The target is chorismate lyase, an enzyme that converts chorismate to 4-hydroxybenzoate and pyruvate.

Target sequence: MLWQAPFQQIVQGHKNEDLNGPWRLILLGDGSLTRHLQLLTGQPVQIELIGMEHQEVAGAKDPLEVSELAVPLIKRQVWLCCCGQKLAWAESWWNREQAAQNLLDKSLPIWRSLTIKRAELFREVDGLALVNESWLEQSFDCTGPFWSRHYRFFRNSKELTVIREVFSPALEMWLGASTNTKNLE

Starting minibinder, 92 residues: SPPSVDVIAFFKPGAGGFPLARIVLEGRKNPEKLTKLQREVVDLIFKANKKAKDNPEAQKEYRKIMREAAKGASLKEIKKMLRELIKKIESQ

The two are predicted to dock like this:
């Protein structure tokens, strides 16, 4: 199955030029971003809803996997904040009917909303990216580019949502620099 | 409408994309640590991304180039593709 291949590729991206260990864990691991931020900071993480917008089809800037979802779509965007500081920005795409069934409280982390009934969930990390935009630089109070990951959640082998997360460089305080500079030459 | 982001580079872990990520990040912080070829590629990445920003067809081509980089295309191949894209955008 496709999901096994990405996991093995992720784990075996181990050359000296690779992500350092703490960044590999947060970008490529199976854990919830919200939970990881709580553990790293030792503080509660607040979810600030930016909005939920109707979308007819996958957009040109969306992760490719968004096109796998049944249309029409809805997109949810949030800040993940700690102590008045934005540490991450996240967006998720859903089939509109599926969102209505699964997102009863729009302010909950997605993993919490999906696991209220103890239903099985599977996460597949589909890729990493470096992203930028001026509004992100302003919001993180830092120049880009920024690390991003995107992944899908599945239930009973059916895709539920595509999620994209963008991480503030402020996380270097807890994780260190993301790459090793010694081997650039 | 909700904000969006520009993708600078795509990476499939273990597919060879991480050296490109490191070059892109270091090129913005410490460009003097890069080789000539590495500096040229980083400069072209940011130039092509900027020039394609409001051009959906150019963005599509840019993303295709970054996918080839994630598949392990050499820096020389990436450089050539980015130069061709920039030339195409500038001729419009």

The site centers on a target strand running through Leu128, Leu130 and Asn132, with Trp147 nearby. The binder pairs its own strand with this one and lays its first helix alongside.

All structures and outcomes here are computed, so they reflect predictions rather than measured affinities. Each trial makes one change to the parent, the best binder so far.

## Trial 1: Gly14

What does p.Gly14Glu do in a binder loop? Predicted affinity stays about the same. Glycine only grazes the target's Gln9 and Gly13, and glutamate similarly skims Pro6 and Gln9. The new charge apparently finds no partner, and the parent is kept.

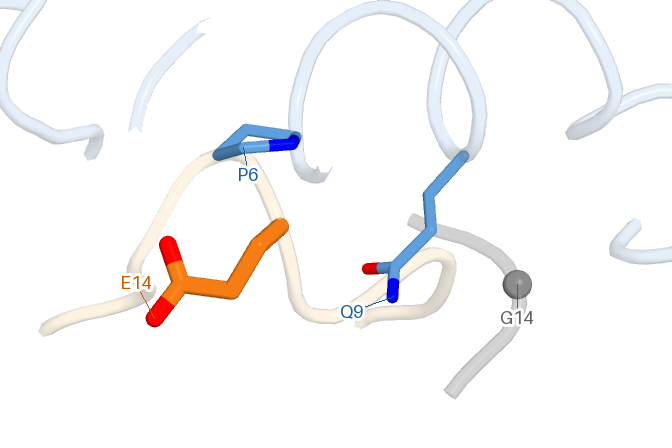
The p.Gly14Glu change near target Pro6 and Gln9, with the old binder laid onto the new pose, the old side chain gray, the new one orange and target residues blue. Throughout, dashed lines are the polar contacts of just the one model drawn; the description keeps to bonds found in a majority of the models.

## Trial 2: Lys53

How does p.Lys53Tyr fare in the second helix? It is predicted to boost binding greatly. Lysine forms a salt bridge with the target's Glu133, whereas tyrosine both hydrogen-bonds to that residue and packs against it.

The binder's Asp6 also loses a salt bridge to target Lys61, but trades a close like-charge encounter with Glu133 for a backbone hydrogen bond. Added packing and reduced repulsion may together explain the gain. This design becomes the parent.

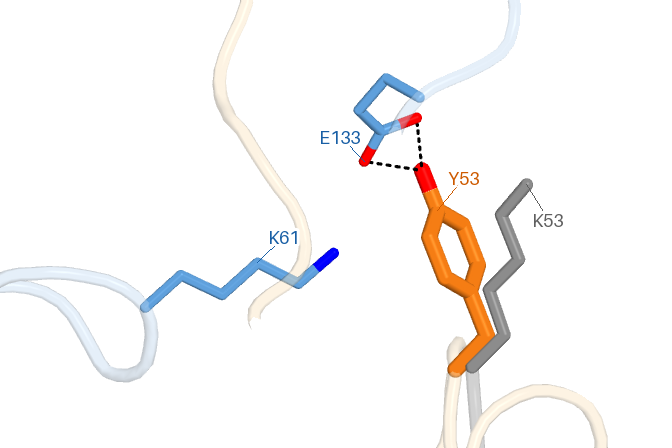
The p.Lys53Tyr change with target Lys61 and Glu133.

## Trial 3: Pro19

Does p.Pro19Thr matter in the first helix? The design is predicted to bind about as tightly as before. Proline rests against the target's Glu17, while threonine makes no lasting contact, which suggests that this packing contributes little. The parent stands.

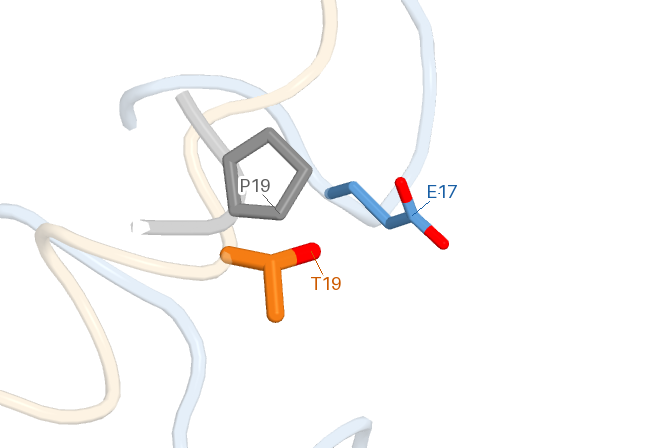
The p.Pro19Thr change with target Glu17.

## Trial 4: Phe18

What follows from p.Phe18Gly, in the loop before that helix? Predicted affinity increases. Phenylalanine packs against the target's Leu19 and Leu128, while glycine instead makes a backbone hydrogen bond to Asp18.

Elsewhere, binder Pro13 gains packing on target Val125, and binder Tyr53 gains a backbone hydrogen bond to target Lys61. Removing the ring may let the loop, and the binder as a whole, settle more comfortably. The change is carried forward.

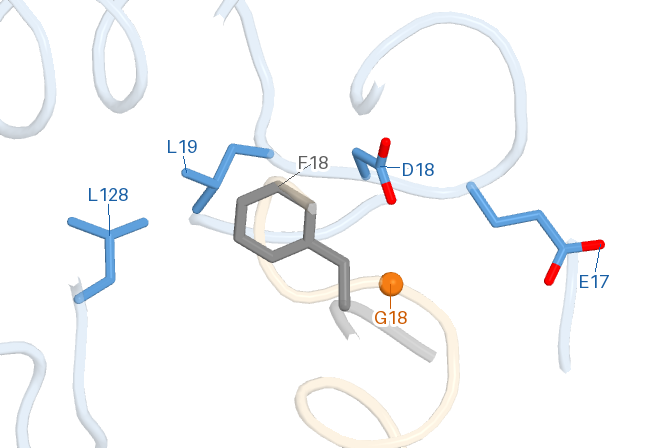
The p.Phe18Gly change with target Glu17, Asp18, Leu19 and Leu128.

## Trial 5: Glu26

How does the first helix respond to p.Glu26Val? The design is predicted to bind more weakly. Glutamate packs against the target's Leu184, and valine keeps that contact while adding Thr181, so the contacts do not explain the decline. Valine's branching suits helices poorly, which may contribute. Glu26 stays.

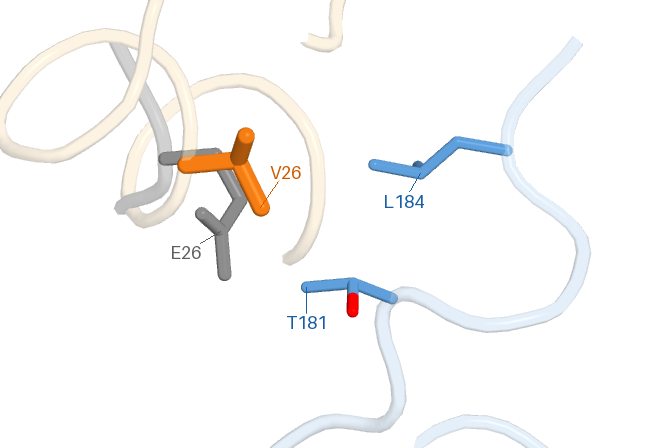
The p.Glu26Val change with target Thr181 and Leu184.

## Trial 6: Ile8

What happens with p.Ile8Gln in the binder's strand? Predicted affinity decreases sharply. Both residues pair through their backbone with the target's Leu130, but glutamine loses isoleucine's packing against Leu130, Val131 and Asn132. Backbone hydrogen bonds from binder Asp6 and Tyr53 disappear too.

Strand pairing alone seems insufficient here: the largely nonpolar patch probably needs a hydrophobic side chain to cover it. The parent keeps Ile8.

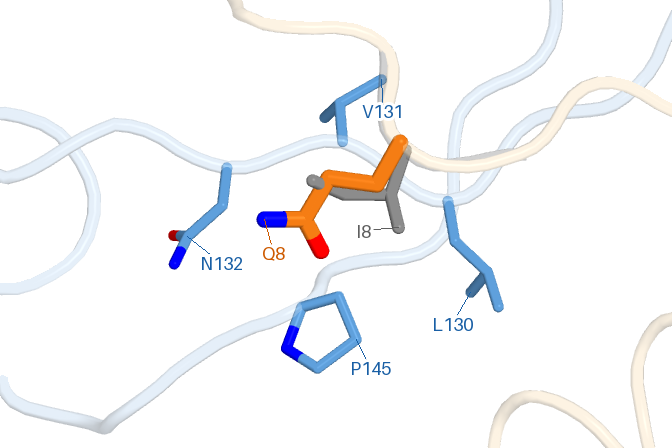
The p.Ile8Gln change with target Leu130, Val131, Asn132 and Pro145.

## Trial 7: Ala21

What is the effect of p.Ala21Trp in the first helix? It is computed to be strongly unfavorable. Alanine sits against the target's Trp147, and the new tryptophan also reaches Asp18, Leu19 and Thr179. However, binder Phe11 loses its packing on target Leu130, and binder Arg22 comes away from target Thr179. The bulky ring probably crowds a snug fit, and the change is dropped.

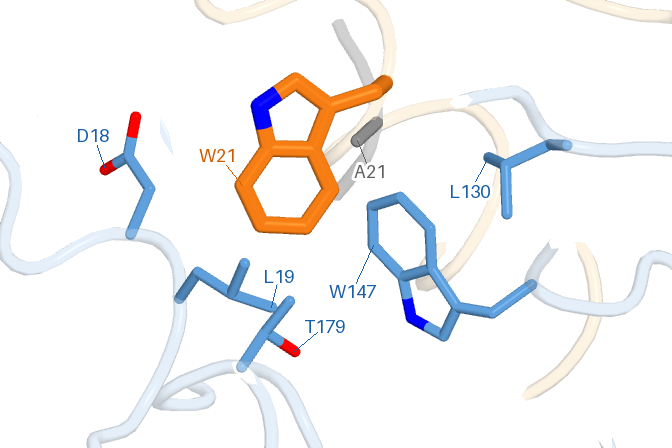
The p.Ala21Trp change with target Asp18, Leu19, Leu130, Trp147 and Thr179.

## Trial 8: Lys33

Does p.Lys33Glu, a charge reversal in a loop, make a difference? It is predicted to diminish binding greatly. Lysine merely brushes the target's Thr181 and Leu184, and glutamate brushes Thr181, so direct contacts cannot account for it. Longer-range repulsion from this acid-rich target is one possibility. Lys33 is retained.

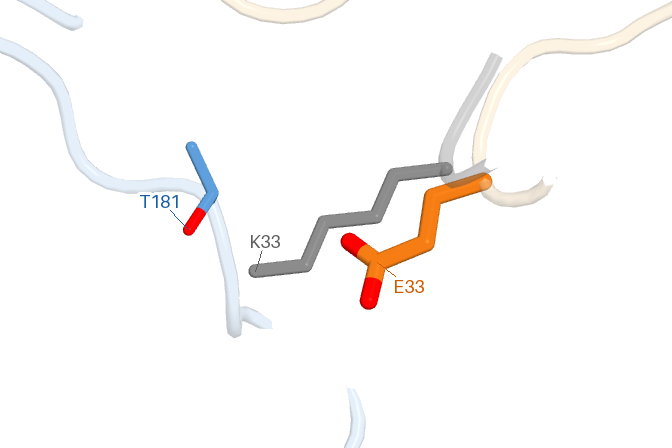
The p.Lys33Glu change with target Thr181.

## Trial 9: Pro13

How does p.Pro13Phe play out just past the binder's strand? The design is predicted to bind much more weakly. Proline lies against the target's Val125, Asp126 and Gly127. Phenylalanine gives up Asp126 but reaches the hydrophobic Ile10 and Leu28. Proline's compact, rigid ring may hold the loop in a shape worth more than that extra packing. The parent remains.

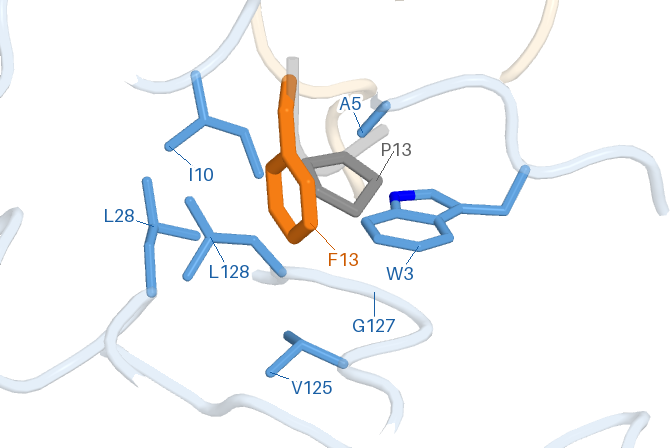
The p.Pro13Phe change with target residues including Ile10, Leu28, Val125 and Gly127.

## Trial 10: Ala15

What about p.Ala15Leu, further along that loop? Predicted affinity decreases. Alanine hardly meets the target's Gln9, whereas leucine packs against His14. The added contact leaves the loss unexplained, though a larger hydrophobic side chain may sit poorly at this fairly polar edge. The change is set aside.

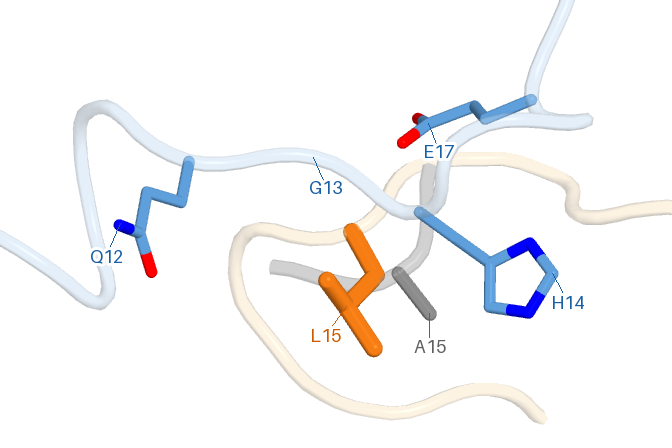
The p.Ala15Leu change with target Gln12, Gly13, His14 and Glu17.

## Trial 11: Val7

What does p.Val7Glu do within the binder's strand? The design is predicted to bind more tightly. Valine only skims the target's Ala129, Leu130, Val131 and Arg164, while glutamate packs against Ala129. Binder Phe10 also regains packing on that alanine.

The longer side chain probably reaches the target strand better. Attraction to Arg164 is conceivable, but no salt bridge appears. This design takes over as the parent.

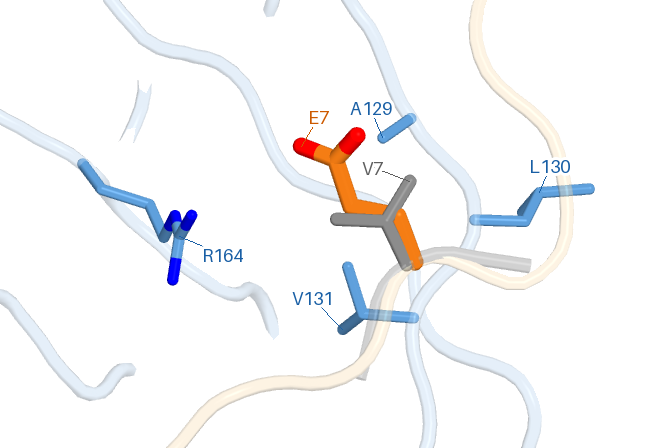
The p.Val7Glu change with target Ala129, Leu130, Val131 and Arg164.

## Trial 12: Phe10

Does p.Phe10Tyr, which adds a hydroxyl to a strand residue, alter the result? It is computed to be roughly neutral. Phenylalanine packs on the target's Ala129, whereas tyrosine packs on Gly127 and hydrogen-bonds to the backbone of Asp126. Binder Val5 gains packing while Ile8, Arg28 and Phe46 lose some, so the trades seem to cancel. The parent is unchanged.

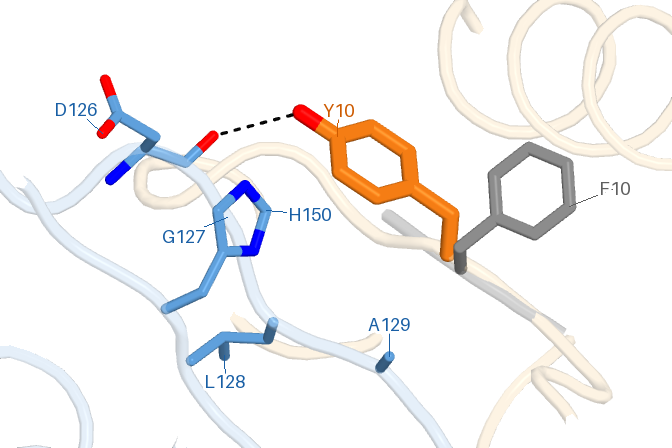
The p.Phe10Tyr change with target Asp126, Gly127, Leu128, Ala129 and His150.

## Trial 13: Pro19

How does p.Pro19Gly fare in the first helix? Predicted affinity holds roughly steady. In this parent, proline just grazes the target's Asp18, and glycine is similarly remote from Glu17. Together with the threonine result, this suggests that the interface depends little on this side chain. Pro19 stays.

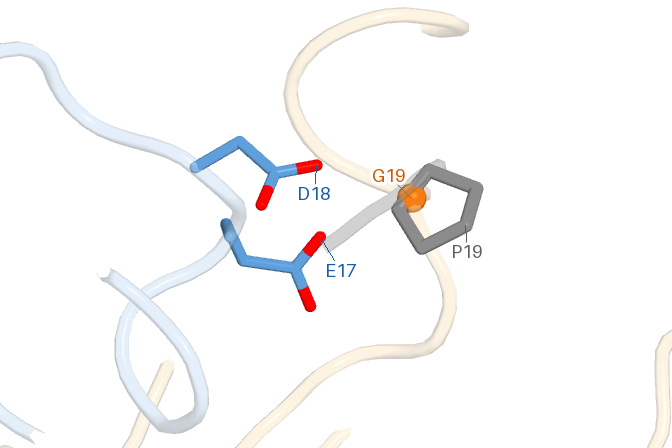
The p.Pro19Gly change with target Glu17 and Asp18.

## Trial 14: Phe10

What comes of p.Phe10Ile in the strand? It is predicted to diminish binding. Phenylalanine's packing on the target's Ala129 gives way to only faint contact with Leu128 and Ala129. Since tyrosine is tolerated and isoleucine is less so, the reach and flat face of an aromatic ring seem to matter more than hydrophobicity alone. The parent keeps Phe10.

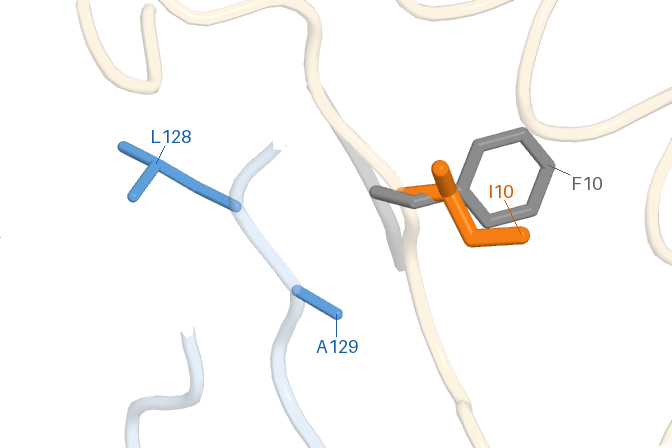
The p.Phe10Ile change with target Leu128 and Ala129.

## Trial 15: Glu7

What happens when p.Glu7Asp shortens this strand side chain by one carbon? Predicted affinity decreases steeply. Glutamate's packing on the target's Ala129 vanishes, and aspartate finds no stable contact. The binder shifts its pose, and its Asp6 loses backbone pairing with target Asn132.

Negative charge alone evidently does not suffice. Glutamate outreaches both valine and aspartate, and aspartate's poor fit in strands may add to the loss. Glu7 is retained.

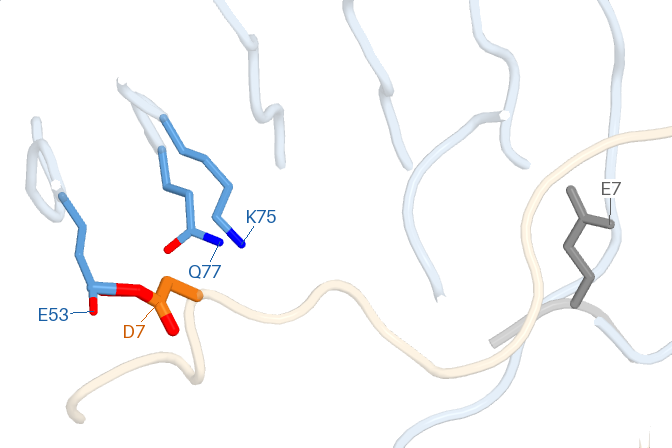
The p.Glu7Asp change with target Glu53, Lys75 and Gln77, the old binder laid onto the new pose.

The best design overall comes from trial 11 and carries p.Val7Glu, p.Phe18Gly and p.Lys53Tyr. It is predicted to bind far more tightly than the starting design, with a confidently modelled interface.

Final sequence: SPPSVDEIAFFKPGAGGGPLARIVLEGRKNPEKLTKLQREVVDLIFKANKKAYDNPEAQKEYRKIMREAAKGASLKEIKKMLRELIKKIESQ

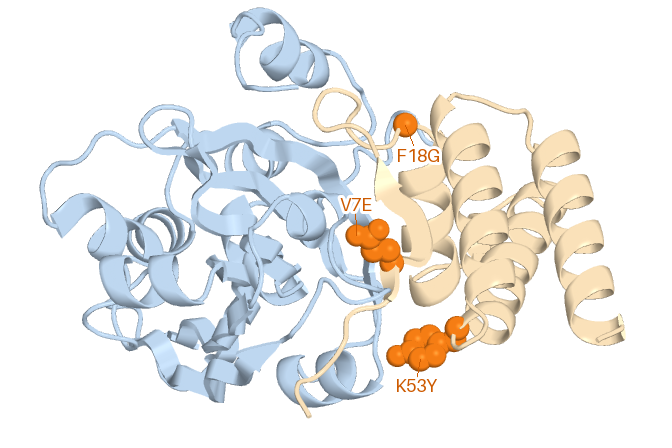
The whole final complex, with the target pale blue, the binder pale orange and side chains that differ from the start as orange spheres.

## What this target wants

The predictions favor a binder strand whose residues 6, 8, 9 and 11 pair with the target backbone at Asn132, Leu130 and Leu128. Along that strand, they favor glutamate's reach at position 7, hydrophobic isoleucine at 8 and an aromatic ring at 10. Binder Phe11, Val24 and Leu25, though never varied, supply hydrophobic packing around target Leu130 and Trp147.

Around this core, the predictions prefer a small residue at binder position 21 against target Trp147, proline at 13, glycine at 18 and tyrosine at 53, which both packs on and hydrogen-bonds to target Glu133. Binder positions 14 and 19 tolerate the changes tried.

They disfavor added bulk at binder positions 13, 15 and 21, aspartate at 7, glutamine at 8, isoleucine at 10, valine at 26 and charge reversal at 33. Touching more of the target does not by itself raise predicted affinity, and the favored side chains appear to be those that leave the paired strands well seated.